A binder for YtxJ, a redox-active protein of the bacillithiol system from Flavobacteriales, faces mixed chemistry at this site. Helices present nonpolar isoleucine and methionine alongside charged arginine, while loops carry histidine, serine and threonine. The problem is to cover the greasy surface without leaving polar groups cut off from water and unpaired.

Target sequence: MIWNDFKEEAQLNELIDRSSDEFICIFKHSARCNISTMVKSRLESSSDEKIQSQPIFLINVLKNRAISDQVASTFNLVHESPQLLVVKNRELIHHSAHTGITVEGLKQALTNNS

Starting nanobody: QVQLVESGGGLVQAGGSLRLSCAASGSDFRLYLMGWYRQAPGKQRDFLAVINSDGNALYADSVKGRFTISRDNAKNTAYLQMNSLKVEDTAVYYCAAIGSRDTDLQYWGQGTQVTVSS

This is the structural model for those sequences.
């Protein structure tokens, strides 16, 4: 699993621009939350090569809540943690939260919108 | 404010089954993840399972395959089906409601005793 830090507000516009060429996956994580840690581990344990090779941009919501709120306002979502977003062609094409974040849901988002 | 009342605990022989219920009141049930935890004497409270409003569940490795969490949103009730019970499953079992938009917002029941005899 390829985790990249999303810790600066300028990164959001850069990621949205990149979404024209590739899927952009954003994961909101709270290390204080057991559900968030278990969901992160669920994704990491996948044997699917597409999932394991997909870069995921991780927001630490404990340190960078403002970035998490910026993402929520940009895509007209309620903030949740954990939360998974998939962006393609500047549009939010998938979102899920908490125990609804699954390997299968992510795989379908990356497959059905390619 | 959410109030939680657990029921269904009791004495059961090893290898047996038991179903716990957790009735919730005082708020919109669908705003909460529902969880089950347990605490044996002298031990820390252990996570067992959690389920979101759509029915997606996560389990602790120690109970995966034996325990099933479920919920009925129309009845504001969560359940824990416990199969293949072992003596080491003896504990007080607690229901929790966890805010989906604020996981620091947690409400707990008073607990129900489960005793597994050999």
């Amino acid at each position: 699993m390829i985790w990249n830090d999303f810790k600066e507000e300028a990164q959001l516009n850069e990621l949205i621009d990149r979404s024209s060429d590739e899927f952009i996956c954003i994961f909101k994580h709270s290390a204080r939350c057991n559900i968030s840690t278990m969901v992160k581990s669920r994704l990491e344990s996948s044997s699917d090569e597409k999932i394991q090779s997909q870069p995921i941009f991780l927001i630490n919501v404990l340190k960078n809540r403002a970035i998490s709120d910026q993402v929520a306002s940009t895509f007209n979502l309620v903030h949740e943690s954990p939360q998974l977003l998939v962006v393609k062609n500047r549009e939010l094409i998938h979102h899920s939260a908490h125990t609804g974040i699954t390997v299968e849901g992510l795989k379908q988002a990356l497959t059905n919108n390619s | 404010q959410v109030q939680l009342v657990e029921s269904g605990g009791g004495l059961v022989q090893a290898g047996g089954s038991l179903r716990l219920s957790c009735a919730a009141s005082g708020s919109d049930f669908r705003l909460y993840l529902m969880g089950w935890y347990r605490q044996a004497p002298g031990k820390q409270r252990d996570f067992l399972a959690v389920i979101n409003s759509d029915g997606n569940a996560l389990y602790a490795d120690s109970v995966k395959g034996r325990f099933t969490i479920s919920r009925d949103n129309a009845k504001n009730t969560a359940y824990l089906q416990m199969n293949s019970l072992k003596v080491e499953d003896t504990a007080v079992y607690y229901c929790a409601a966890i805010g989906s938009r604020d996981t620091d917002l947690q409400y707990w029941g008073q607990g129900t005793q489960v005793t597994v005899s050999s």

All structures and effects on binding here are computed, not measured, and rest on a prediction model's assessment of the interface. Nanobody residues are numbered sequentially, not by an antibody scheme. Each variant is made from the parent, the best design so far.

## Variant 1: V50Y and N52S

In the binder's CDR2, V50 rests against target I35, and N52 makes a backbone hydrogen bond to target T99. With V50Y and N52S, predicted binding is diminished, so neither is kept. Y50 still meets I35 and hydrogen-bonds to target N34, S52 bonds to T99, and binder L33 reaches I35. These contacts do not explain the decline.

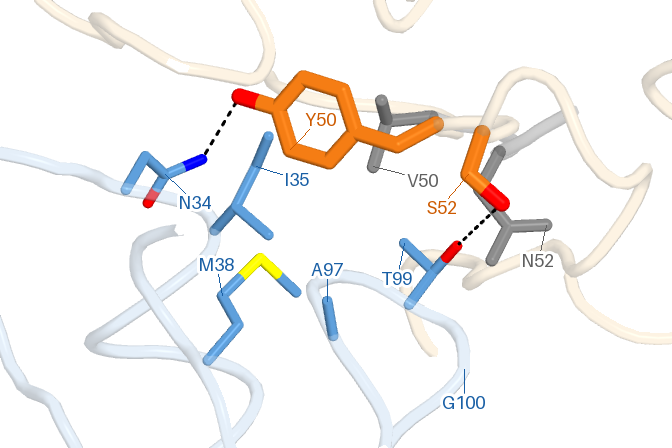
V50Y and N52S near target N34, I35 and T99, with old side chains gray, new ones orange and target residues blue. Here and below, any dashes link polar atoms that lie close in one sampled model; some don't hold up in repeat predictions, and the text doesn't count them.

## Variant 2: L58F and I98L

Binder L58, in CDR2, lies against target M38, R42 and T99, while I98, in CDR3, grazes target I35. The thing to know about L58F with I98L is that it greatly weakens the modelled interaction. The variant has no reliable placement and is dropped. A rigid ring may fit poorly at 58, but either mutation could be responsible.

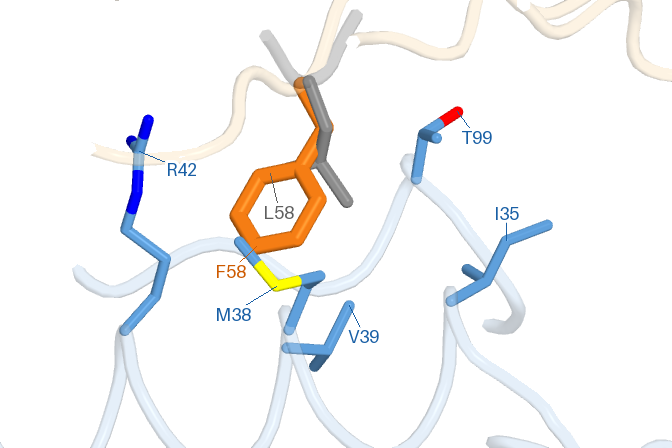
L58F near target I35, M38, R42 and T99.

## Variant 3: L33M and I98R

L33M changes a CDR1 leucine touching target H98, and I98R replaces the binder isoleucine skimming target I35. Against the parent, predicted binding is judged far worse, and both are discarded. No dependable complex emerges. Placing a charge beside nonpolar I35 is a plausible cost, though the methionine may also contribute.

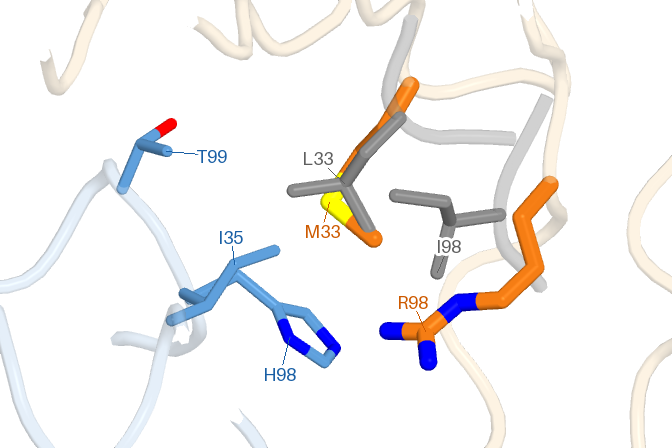
L33M and I98R near target I35, H98 and T99.

## Variant 4: V50N and N56S

Binder V50 contacts target I35, while N56, also in CDR2, lies against target T99 and G100 with a backbone hydrogen bond to T99. With V50N and N56S, expected binding falls sharply, and the parent stays. The binder's placement becomes uncertain. An amide at 50 may lose water without finding a partner on I35, but N56S cannot be excluded.

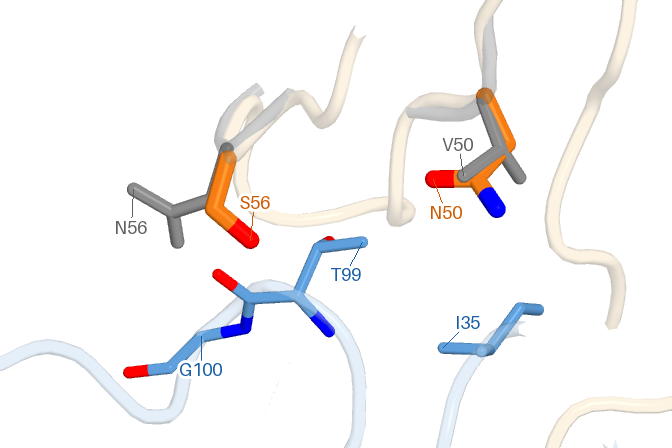
V50N and N56S laid onto the parent's pose, near target I35, T99 and G100.

## Variant 5: L58H

L58H alone replaces the binder leucine that meets target M38, R42 and T99. It is predicted to weaken the interaction greatly, leaves no trustworthy pose, and is dropped. Both rings tried here, histidine and phenylalanine, accompany large losses, suggesting that this surface suits a branched aliphatic side chain.

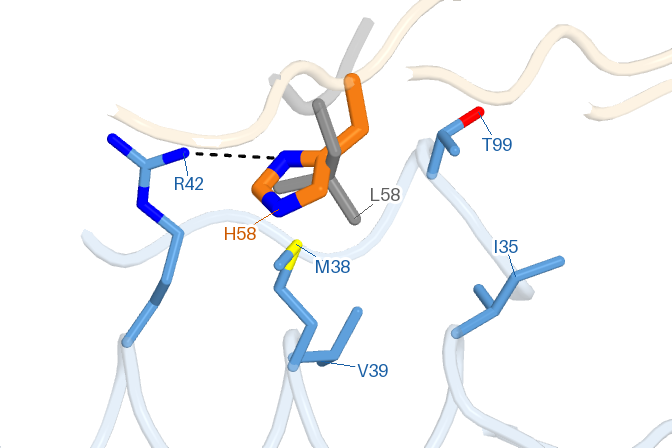
L58H near target I35, M38, R42 and T99.

## Variant 6: A57P and S100K

A57P in CDR2 and S100K in CDR3 change residues that make backbone hydrogen bonds to target R42 and H98, respectively. Computed binding is judged better, and this variant becomes the parent. Both bonds persist, so the contacts do not explain the gain. Proline may stiffen CDR2 in a useful shape, but this comparison cannot divide the credit.

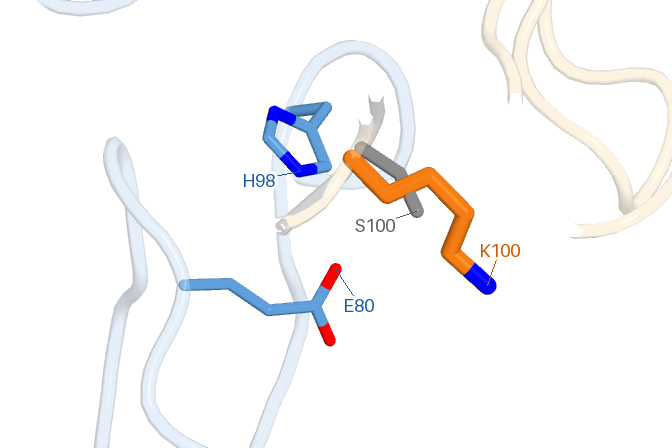
S100K near target E80 and H98.

## Variant 7: V50A and N56T

In this parent, binder V50 only brushes target I35 and T99, while binder N56 bonds through its backbone to T99 and touches target G100. With V50A and N56T, predicted binding is enhanced, and both carry forward.

A50 settles against I35, and T56 keeps the bond while lying against T99. Binder L33 gains contact with I35, and framework Y37 touches and hydrogen-bonds to target N34. In exchange, binder N52 loses its bond to T99, and binder P57 and L58 lose their contacts with target R42. The smaller residue at 50 may let the binder reseat, although T56 could share in this.

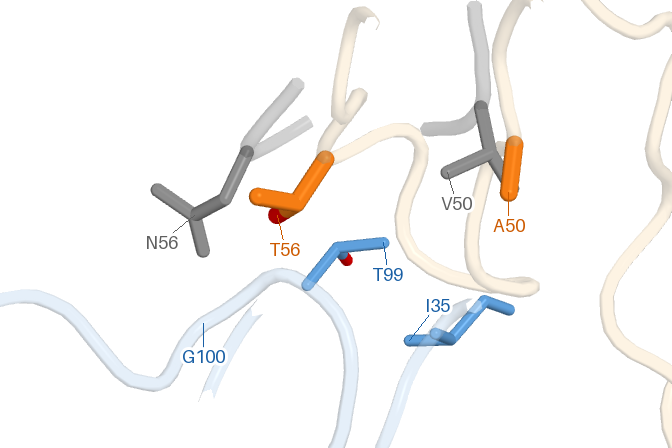
V50A and N56T near target I35, T99 and G100.

## Variant 8: L33P

Binder L33 now spans target I35 and H98. The thing to know about L33P is that it severely weakens the predicted interaction, so leucine stays. Proline retains only H98. Binder N52 gains hydrogen bonds to target A97 and T99, but framework F47 loses I35, and binder Y59 and D61 lose their links to target R42. Proline's shorter reach or constrained backbone probably shifts the wider interface.

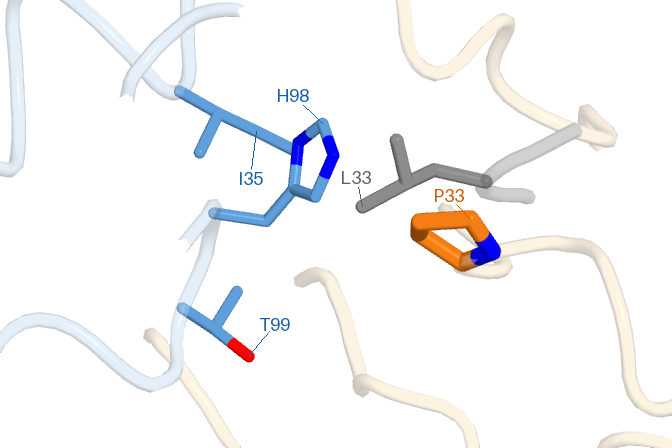
L33P near target I35, H98 and T99.

## Variant 9: K100S

K100S restores the binder's original serine. The parent's lysine lies against target H98, makes a backbone hydrogen bond to it, and pairs backbone to backbone with target S81. Predicted binding is judged far worse, and lysine stays. Serine keeps the H98 contacts but loses the S81 bond. Lysine may therefore help position the loop: a side chain can matter even when the backbone makes the bond.

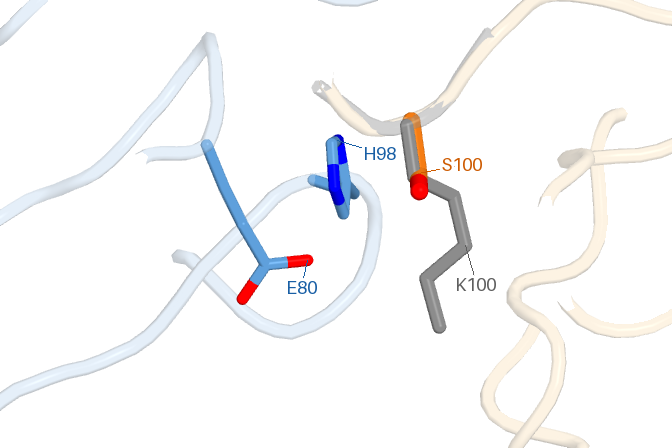
K100S near target E80 and H98.

## Variant 10: Y59E

Binder Y59, in CDR2, makes a backbone hydrogen bond to target R42. With Y59E, modelled binding is enhanced, giving a new parent. Glutamate keeps that same bond, so direct contacts do not account for the gain. Its negative charge may complement R42 at longer range.

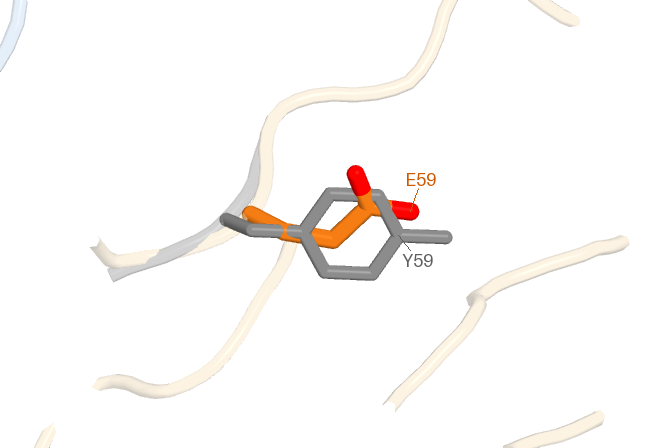
Y59E, with no target residue close enough to be drawn.

## Variant 11: A50I and R101A

Binder A50 sits against target I35, and R101, in CDR3, against target V78. Together, A50I and R101A are expected to weaken the interaction greatly, and neither is kept. The complex cannot be modelled with confidence. Isoleucine may crowd the space that alanine fits, or shortening R101 may remove useful packing.

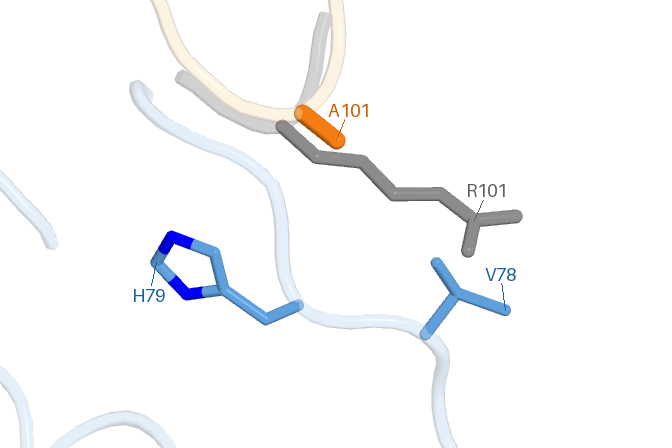
R101A near target V78 and H79.

## Variant 12: L105F

L105F enlarges a CDR3 leucine that has no consistent contact with the target. Its predicted binding is judged about equivalent, and the parent is retained. Phenylalanine finds no lasting partner either, which probably explains why the extra nonpolar surface makes little difference.

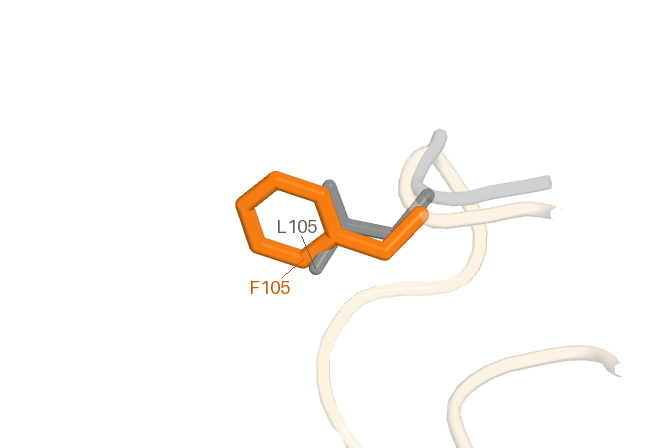
L105F, with no target residue near enough to appear.

## Variant 13: N52L and Q106E

Binder N52 lightly touches target A97, H98 and T99, while Q106, in CDR3, has no regular target partner. With N52L and Q106E, computed binding is greatly diminished, and both are dropped. No reliable pose remains. Leucine may suit the polar edge of that target loop poorly, though an indirect effect of the added charge is also possible.

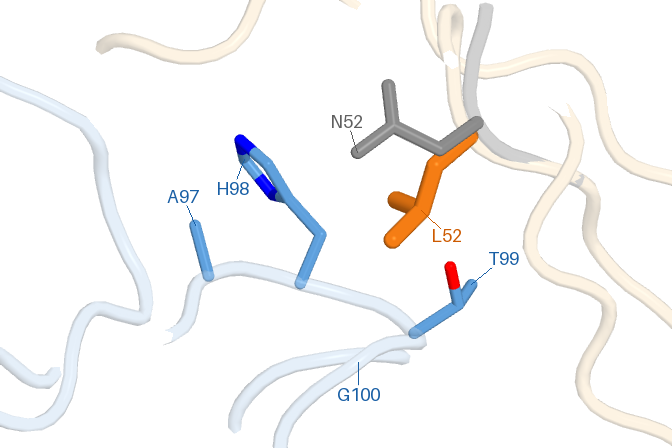
N52L laid onto the parent's pose, near target A97, H98, T99 and G100.

## Variant 14: A50V and D54E

A50V returns valine to the binder position facing target I35, and D54E lengthens a CDR2 residue with no persistent target contact. The pair strongly weakens the predicted interaction and is discarded. V50 still touches I35, and E54 remains unengaged. Binder N52 regains hydrogen bonding to target T99, but framework Y37 and F47 lose target N34. This partly reverses the rearrangement in variant 7, suggesting that valine holds the framework away from the helix.

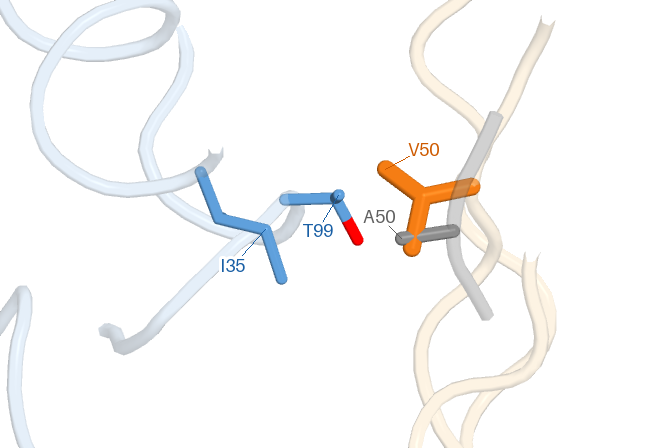
A50V near target I35 and T99.

## Variant 15: R101D and T103L

R101D and T103L change CDR3 residues resting on target V78 and C33, respectively. Against the parent, modelled binding is judged far worse, so neither carries forward. D101 merely grazes target H79, while L103 touches C33 and target S81. Both replacements of R101 accompany large losses, hinting that its length or charge matters, but neither is tested alone.

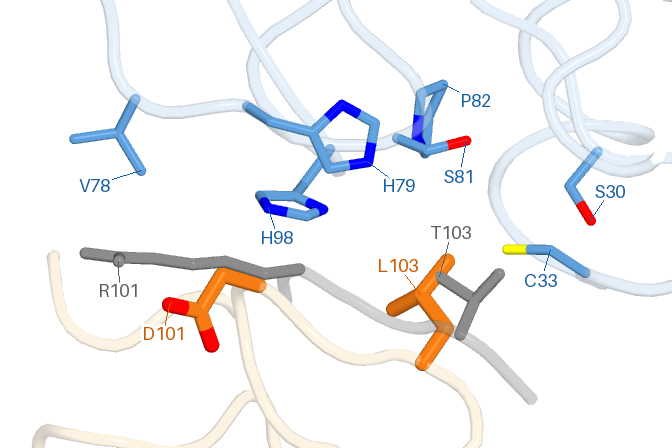
R101D and T103L near target C33, V78, H79 and S81.

## Variant 16: D104E and L105F

In CDR3, D104 only skims target R32 and L62, and L105 has no stable target contact. With D104E and L105F, predicted binding is enhanced, and both are kept.

E104 lies along R32 and forms a salt bridge with it, while F105 reaches target I35. Binder T103 gains packing against target S30 and backbone hydrogen bonds with target S30 and C33. Since L105F alone changes little, glutamate's extra reach probably helps settle the loop, either by itself or together with the ring.

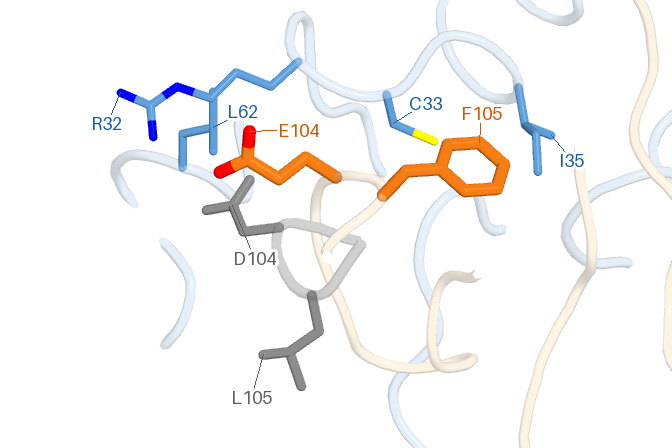
D104E and L105F near target R32, C33, I35 and L62.

## What this target wants

Variant 16 is the best design overall, predicted to bind far better than the start. It carries V50A, N56T, A57P, Y59E, S100K, D104E and L105F.

Final sequence: QVQLVESGGGLVQAGGSLRLSCAASGSDFRLYLMGWYRQAPGKQRDFLAAINSDGTPLEADSVKGRFTISRDNAKNTAYLQMNSLKVEDTAVYYCAAIGKRDTEFQYWGQGTQVTVSS

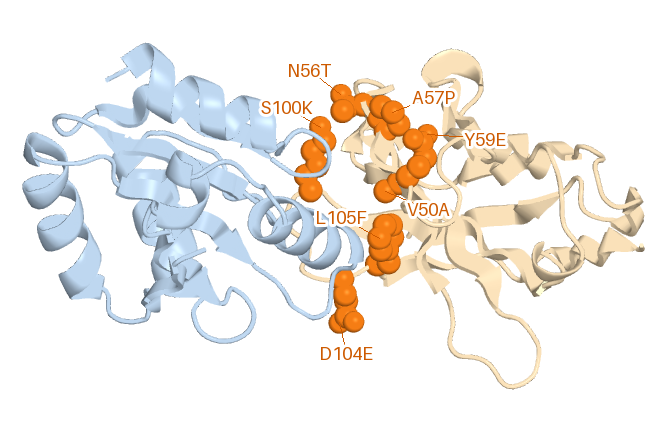
The final complex, with the target pale blue, the binder pale orange and side chains that differ from the start as orange spheres.

The predictions favor a nonpolar cover over target I35 and M38, supplied by binder L33, F47, A50, L58 and F105. Shape appears to matter: leucine is preferred at 33 and 58, and a small residue at 50 seems to let binder Y37 reach target N34.

Around this patch, they favor acidic side chains near the target's arginines. Binder E104 pairs with R32 and binder D61 with R42, to which binder E59 also bonds through its backbone. Along the target's loops, the favored binder has T56 at target T99, K100 at target S81 and H98, R101 at target H79, and T103 at target S30 and C33. Of these loop-facing choices, only lysine is tested in isolation.

The predictions argue against proline at binder position 33, histidine at 58 and serine at 100. With less certainty, because the mutations come in pairs, they also disfavor residues larger than alanine at 50, phenylalanine at 58, and the tested replacements of binder N52, I98 and R101.